Engineer: The target is a single-strand DNA-binding protein from Pseudonocardiaceae: MIGNLKIDQRATFAGLVFLSCEAKREMGSDRQATTKDGQLKWEVQVLGAVRNQFGQLSNEVIKVGIVARQNPAEGIAPFTPCELGDFEVGVMEKTKKNPDGTERIVGVTVWFRATEIVLAAGAAGKAA

The starting nanobody, numbered sequentially along its chain, is: EVQLVESGGGLVQAGGSLRLSCVASGITIEDRFLAWYRQPPGNERDWVATIGEDWTAYADSVKGRFTVSRDNAKNTLYLQMNSLEPEDTATYYCWDAKYNIWGQGTLVTVSS

The two are predicted to dock like this:
């Protein structure tokens, strides 16, 4: 099974901007989800401008999981241009069991991960 | 070759106005995410404004005073700066996120 795929974000997007960052919550709880070693999970939204195969531009909101000890978006204003560190996409088949014990594919789950939010080189990491 | 060239900076009295231009060559600016940044003397570059296809966004410190716009026919990005304050003194840069390209900058000095 192939692991997560690296995204060439400069080839994929005509532009990428930060939108929001929220604590990822545990199911049925207001507590922030953590990794096994206690790092906090964050849900970051970015807006990416992409061109389809006909050259038409569309804006896509992308939810990206980041694991960090502190809020990775501290001080970043919405719509600040950014990149994502180690930007990856994962894909997994969804399966269900048949009554006879065999499995069938019922869909695909796609998720995005990154290690950090990267602002333009030499720029401060905060909103003005 | 891709280039961004800023112009329009200068010395202006507080309360005055300037319009900065950023002329692009080697790329088409239409429908891109483009931004203005500024670098105050002795400080890092700060984000000022971003323009997308049908939206604009501004840093709180310039909201209501600055307006970003583009002219696709001239392949040029603009920053209209009104009600200038001494704190707006900086070198101003335009930036293209896709190619991670900066212009050389244009200096704005606002005197009290």

Analyst: Every structure and outcome here is a computed prediction, not an experimental measurement.

Engineer: The first mutant is Phe33Leu + Trp55Lys. Phe33, in CDR1, lies against target Gly15, Leu16, Val17, Leu47 and Ala49, and Trp55, in CDR2, against target Val17, Leu47 and Phe79. Does binding strengthen or weaken?

Analyst: It is predicted to weaken greatly, and no reliable bound structure emerges. A charged lysine probably suits this nonpolar patch poorly, though the mutations aren't separated here.

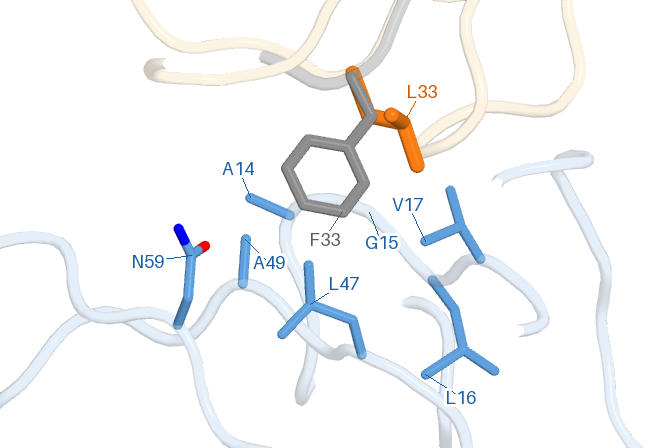
Phe33Leu, overlaid on the earlier pose near target Gly15, Val17 and Leu47, with the old side chain gray, the new one orange and target residues blue. Here and below, any dashes link polar atoms that lie close in one sampled model; the text goes by what most predictions agree on, which may be fewer bonds.

Engineer: In CDR2, Thr50 hydrogen-bonds to the backbone of target Phe79, while Ala59 has no lasting contact. What is the net effect of Thr50Met + Ala59Val?

Analyst: A large predicted loss, with no dependable binding arrangement. Methionine lacks threonine's hydroxyl, which may matter, but the valine could also contribute.

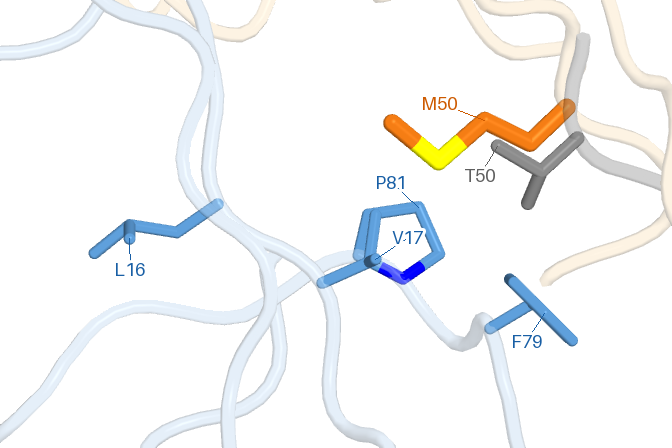
Thr50Met with target Val17, Phe79 and Pro81.

Engineer: Take Phe33Gln alone, replacing the ring on the target's Gly15 to Val17 strand. Is it positive, negative or null for affinity?

Analyst: Strongly negative, by prediction. The model cannot place this mutant with confidence. A polar amide is probably a poor cover for such a hydrophobic surface.

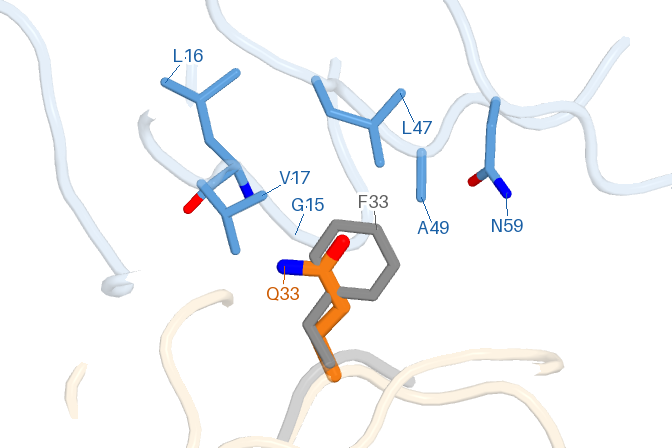
Phe33Gln, overlaid on the earlier pose near target Gly15, Leu16 and Val17.

Engineer: Ala97, in CDR3, has no consistent contact with the target. Is binding stronger or weaker with Ala97Gln?

Analyst: Much stronger in the prediction, making this the running best. Gln97 reaches target Gly15 and Leu16 and hydrogen-bonds to the backbones of target Leu16 and Cys82. Its length and amide apparently satisfy backbone groups that alanine cannot reach. Elsewhere, binder Asp46 gains a salt bridge to target Lys126, while binder Asn100 loosens from target Arg10.

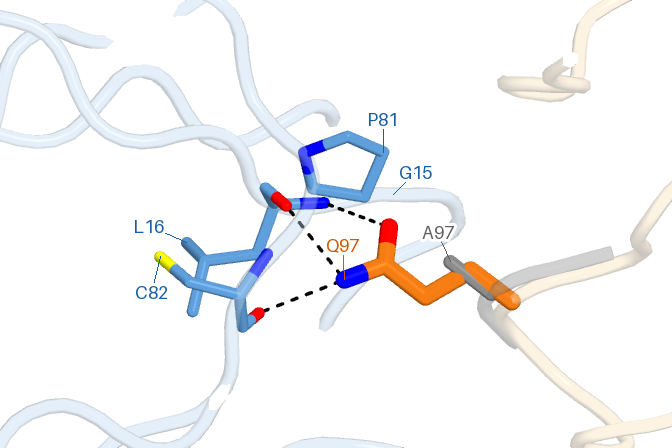
Ala97Gln with target Gly15, Leu16 and Cys82.

Engineer: Ala57, in CDR2, rests against target Phe79. What happens to affinity with Ala57Gly?

Analyst: Predicted affinity rises, and the glycine joins the running best. It only grazes target Phe79. Binder Asp60 gains a hydrogen bond to the backbone of target Ala128, while a few contacts elsewhere fade. The contacts don't clearly explain the gain, though glycine may let the loop settle more comfortably.

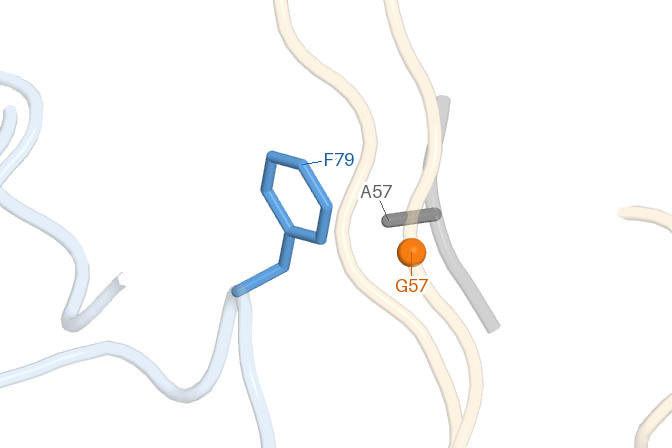
Ala57Gly beside target Phe79.

Engineer: Phe33 now covers target Gly15, Leu16, Val17 and Ala49, and Gln97 bonds to target Leu16 and Cys82. Does Phe33His + Gln97Glu retain, exceed or fall short of the running best's binding?

Analyst: It is predicted to fall far short. His33 keeps only target Gly15 and Ala49, and Glu97 loses the bond to target Cys82. Histidine is more polar than phenylalanine, and charged glutamate cannot donate a hydrogen bond as glutamine does, so either could be responsible.

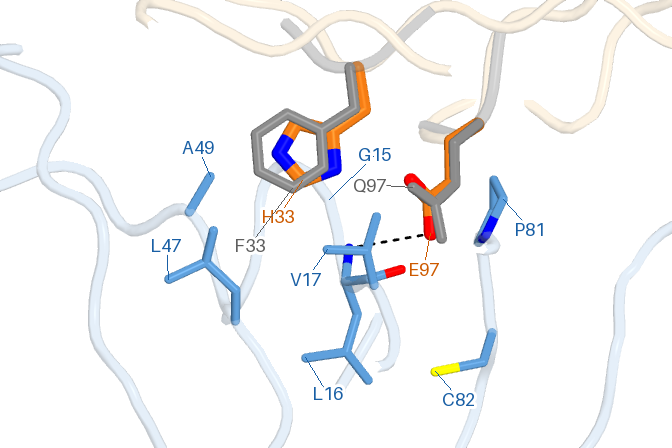
Phe33His + Gln97Glu with target Gly15, Leu16, Val17, Ala49 and Cys82.

Engineer: Gly52, in CDR2, makes no regular contact. Does Gly52Leu strengthen or weaken binding?

Analyst: It is predicted to weaken it greatly. The leucine merely brushes target Leu47, Ala49 and Asn59. The loop may need glycine's small size or backbone freedom here.

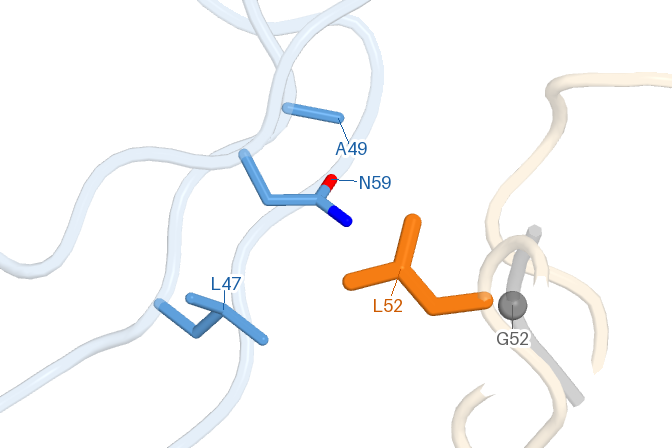
Gly52Leu with target Leu47, Ala49 and Asn59.

Engineer: Asp31, in CDR1, lightly touches target Arg51 and Leu57. What is the net effect of Asp31Leu?

Analyst: Essentially none on predicted binding, so the aspartate stays. Leu31 settles against target Leu57, but the binder loses contacts with target Ala123 and Ala128. The hydrophobic gain may be too peripheral to count.

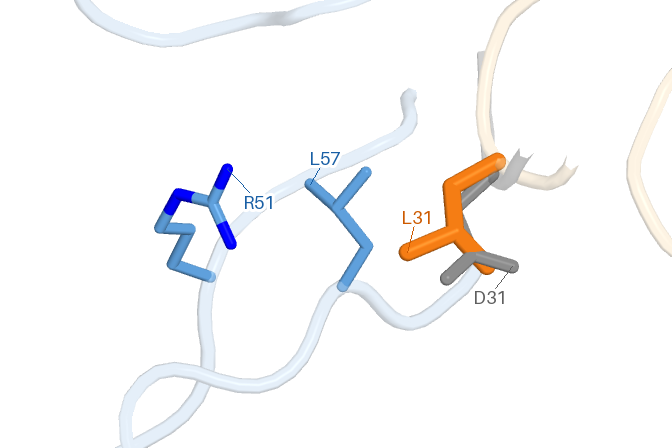
Asp31Leu with target Arg51 and Leu57.

Engineer: In CDR2, Asp54 grazes target Asn59, and Gly57 grazes target Phe79. How does Asp54Pro + Gly57Asn rate for affinity?

Analyst: Very negative, the prediction says. Pro54 still only skims target Asn59, Asn57 leans on target Phe79, and binder Glu53 gains a backbone hydrogen bond to target Asn59. Those contacts don't explain the loss. Adding proline and removing glycine could both strain the loop.

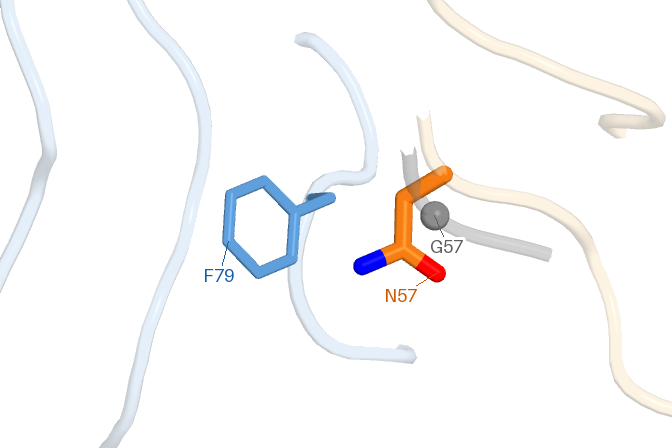
Gly57Asn beside target Phe79.

Engineer: Now Phe33Leu by itself, replacing the ring over target Gly15, Leu16, Val17 and Ala49. Stronger or weaker?

Analyst: Neither; predicted binding is about equal, and the running best is unchanged. Leu33 holds target Gly15, Leu16 and Val17, trading Ala49 for Pro81. The position seems to need hydrophobicity more than aromaticity. This also points toward Trp55Lys in the first mutant's loss, although the background differs.

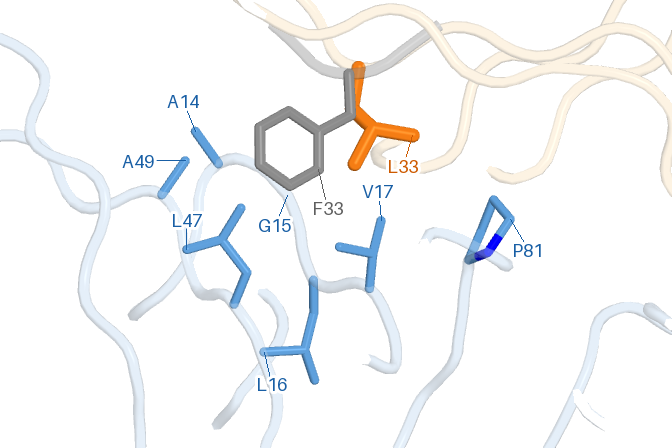
Phe33Leu with target Gly15, Leu16, Val17, Ala49 and Pro81.

Engineer: Thr50 bonds to the backbone of target Phe79, and Thr56, also in CDR2, just reaches that residue. What does Thr50Trp + Thr56Met do to affinity?

Analyst: Modelled affinity falls sharply. Trp50 keeps the backbone bond and contacts target Val17, Phe79 and Pro81, while Met56 finds no stable partner. The pose shifts, with binder Phe33 leaving target Leu16 and Ala49, and binder Trp55 leaving target Phe79. Despite some new contacts elsewhere, the bulky indole may be displacing its neighbours, though its effect isn't isolated.

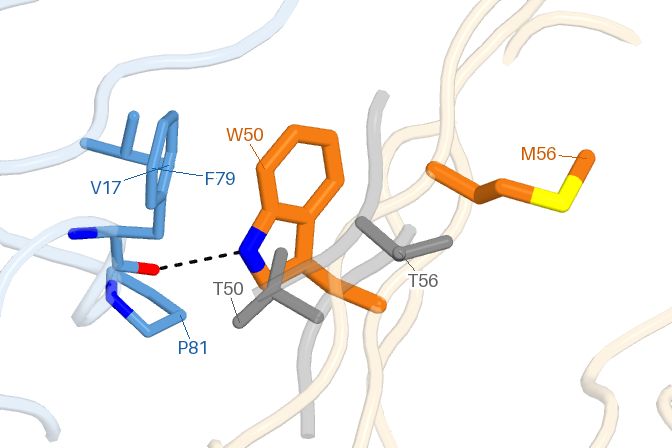
Thr50Trp + Thr56Met with target Val17, Phe79 and Pro81.

Engineer: Phe33Tyr adds a hydroxyl to the ring facing target Gly15 to Val17 and Ala49. Does it retain, exceed or fall short of the running best?

Analyst: Its predicted binding falls far short, without a trustworthy bound structure. The hydroxyl probably lacks room or a partner. Glutamine and histidine at this position also appear in poor mutants, consistent with a site that disfavors polar groups.

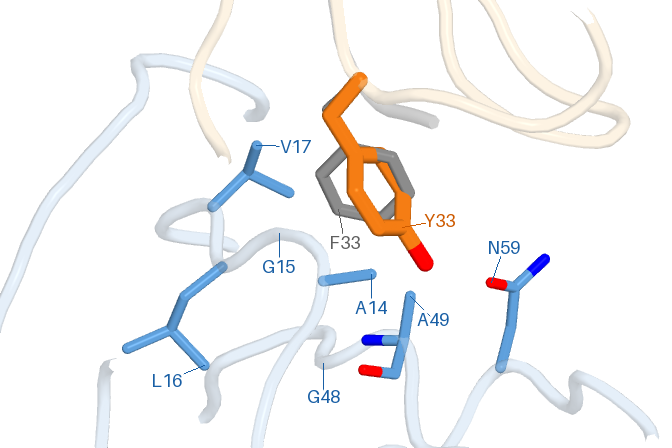
Phe33Tyr, overlaid on the earlier pose near target Gly15, Val17 and Ala49.

Engineer: Asn100, in CDR3, makes glancing contact with target Arg10. Does Asn100Asp strengthen or weaken binding?

Analyst: Neither; predicted binding stays about the same, and the mutation isn't kept. Asp100 forms a salt bridge with target Arg10, while contacts with target Ala123 and Ala128 disappear. The charge pair may do little more than repay the cost of shedding water.

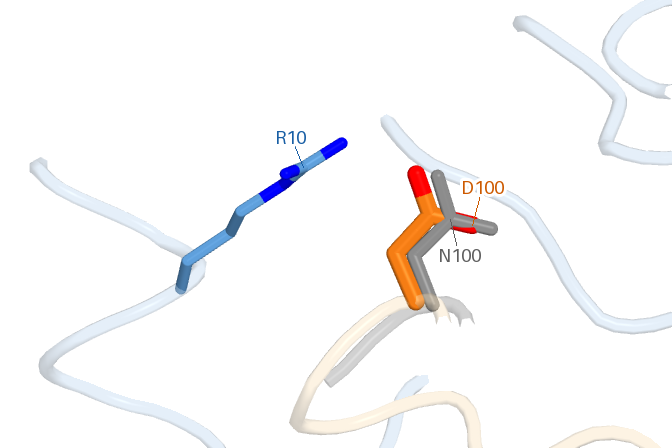
Asn100Asp beside target Arg10.

Engineer: What is the net effect of Phe33Tyr + Gly57His, changing the ring on the target's Gly15 to Val17 strand and the glycine beside target Phe79?

Analyst: A large loss in predicted binding, with no credible placement on the target. Tyrosine does this alone, so we learn only that His57 doesn't rescue it.

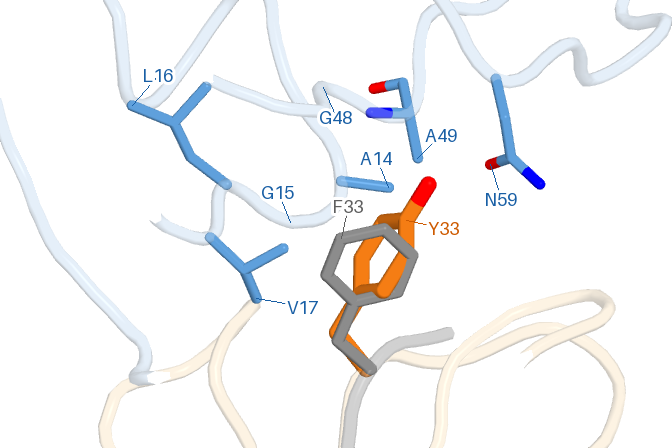
Phe33Tyr, overlaid on the earlier pose near target Leu16, Val17 and Ala49.

Engineer: Thr56 sits at the fringe of target Phe79. Is Thr56Arg positive, negative or null?

Analyst: Null, most likely, so the predictions leave threonine in place. Arg56 likewise only skims target Phe79, with minor contact changes elsewhere. The side chain probably points toward solvent, where a long charged group is easily accommodated.

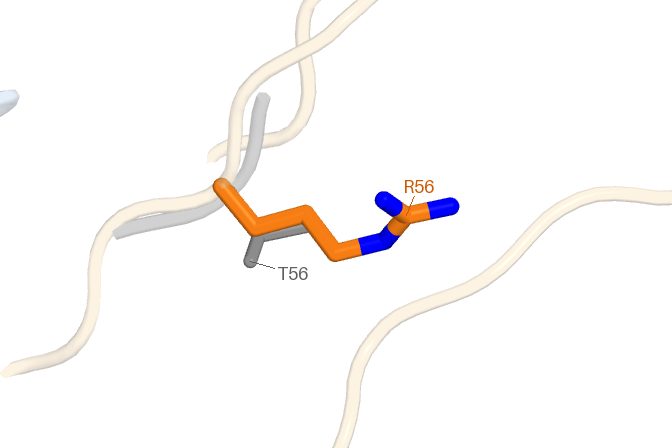
Thr56Arg, with no target residue close enough to be drawn.

Engineer: Glu53, in CDR2, brushes target Leu57 and Asn59, and binder Gly57 brushes target Phe79. Stronger or weaker with Glu53Ser + Gly57Pro?

Analyst: Far weaker by prediction, and no convincing complex forms. Proline restricts the backbone where glycine frees it, which could distort the loop, but the serine's share is unknown.

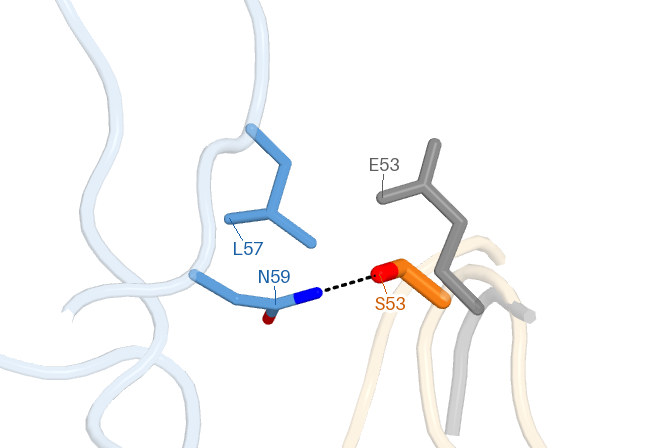
Glu53Ser with target Leu57 and Asn59.

Engineer: Trp55 lies against target Val17, Leu47 and Phe79, and Asn100 is at the edge of target Arg10. What happens to affinity with Trp55Leu + Asn100Arg?

Analyst: Computed affinity rises, and both mutations enter the running best. Leu55 keeps target Leu47 and Phe79. Arg100 lies against target Arg10 despite their like charges, and forms a salt bridge with target Glu83. Framework contacts around target Ala124 and Ala128 also rearrange. The bridge may offset the repulsion while leucine preserves the hydrophobic contact, but neither mutation can be credited alone.

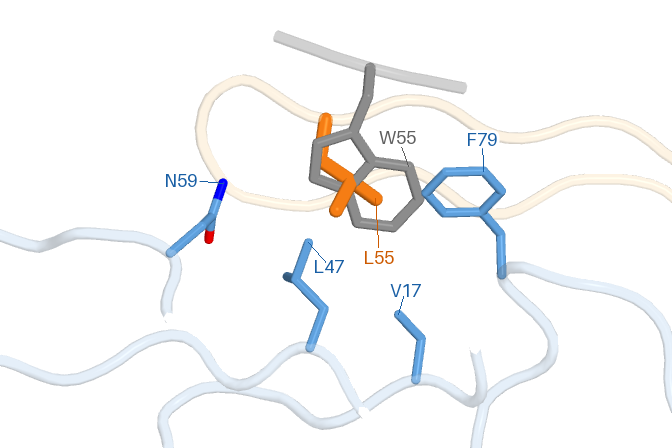
Trp55Leu with target Val17, Leu47 and Phe79.

Engineer: Gly52 still has no regular partner. On this background, does Gly52Leu retain, exceed or fall short of the running best?

Analyst: It falls short in predicted binding. Leu52 now rests on target Ala49, but binder Arg38, Asp46 and Trp47 lose contacts with target Ala127 or Ala128. A loss on both backgrounds suggests that this position has little tolerance for bulk.

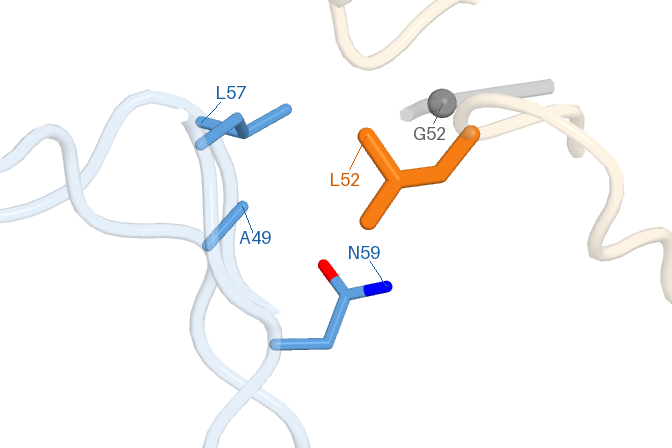
Gly52Leu with target Ala49, Leu57 and Asn59.

Engineer: In CDR1, Arg32 has no persistent contact, and Phe33 covers target Gly15, Leu16, Val17 and Ala49. Does Arg32Asp + Phe33Leu strengthen or weaken binding?

Analyst: It is predicted to strengthen it, and both are kept. Asp32 has no stable partner either, while Leu33 contacts target Gly15, Val17 and Pro81. Binder Asp31 closes on target Arg51, and binder Leu55 reaches target Val17. A more negative loop may suit target Arg51. Phe33Leu alone is neutral on the earlier background, but that doesn't establish Asp32 as the cause here.

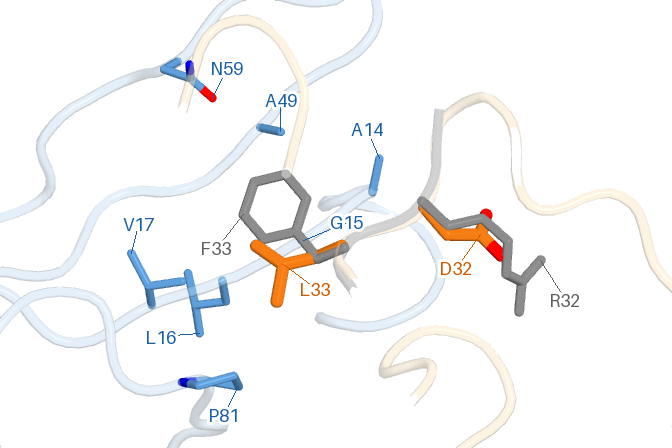
Arg32Asp + Phe33Leu with target Gly15, Val17 and Pro81.

Engineer: Which design is best overall?

Analyst: That last mutant, carrying Arg32Asp + Phe33Leu + Trp55Leu + Ala57Gly + Ala97Gln + Asn100Arg. Its interface is confidently modelled, and its predicted binding is far better than the start's. Its sequence is: EVQLVESGGGLVQAGGSLRLSCVASGITIEDDLLAWYRQPPGNERDWVATIGEDLTGYADSVKGRFTVSRDNAKNTLYLQMNSLEPEDTATYYCWDQKYRIWGQGTLVTVSS

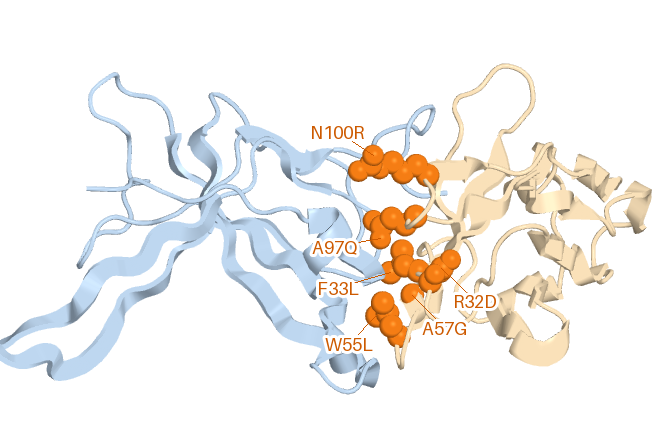
The whole final complex, with the target pale blue, the binder pale orange and side chains that differ from the start as orange spheres.

Engineer: What does this target want from a binder?

Analyst: The predictions favor nonpolar side chains over target Gly15, Val17, Leu47, Phe79 and Pro81: leucine or phenylalanine at binder position 33, and leucine or tryptophan at 55. They also favor hydrogen bonds to the target's backbone, from Thr50 to target Phe79 and especially from Gln97 to target Leu16 and Cys82, the largest gain from a single mutation.

Binder Trp47 and Trp95, never varied, also contact target Pro81, and framework residues including Trp47 and Trp102 hold the target's alanine-rich tail. At the rim, binder Asp31 pairs with target Arg51 and binder Arg100 with target Glu83, though a new salt bridge alone need not help.

The predictions favor glycine at binder positions 52 and 57, and disfavor polar groups at 33, even tyrosine's hydroxyl. With less certainty, since these appear only in combinations, they argue against lysine at 55, glutamate at 97, large residues at 50 and prolines in CDR2.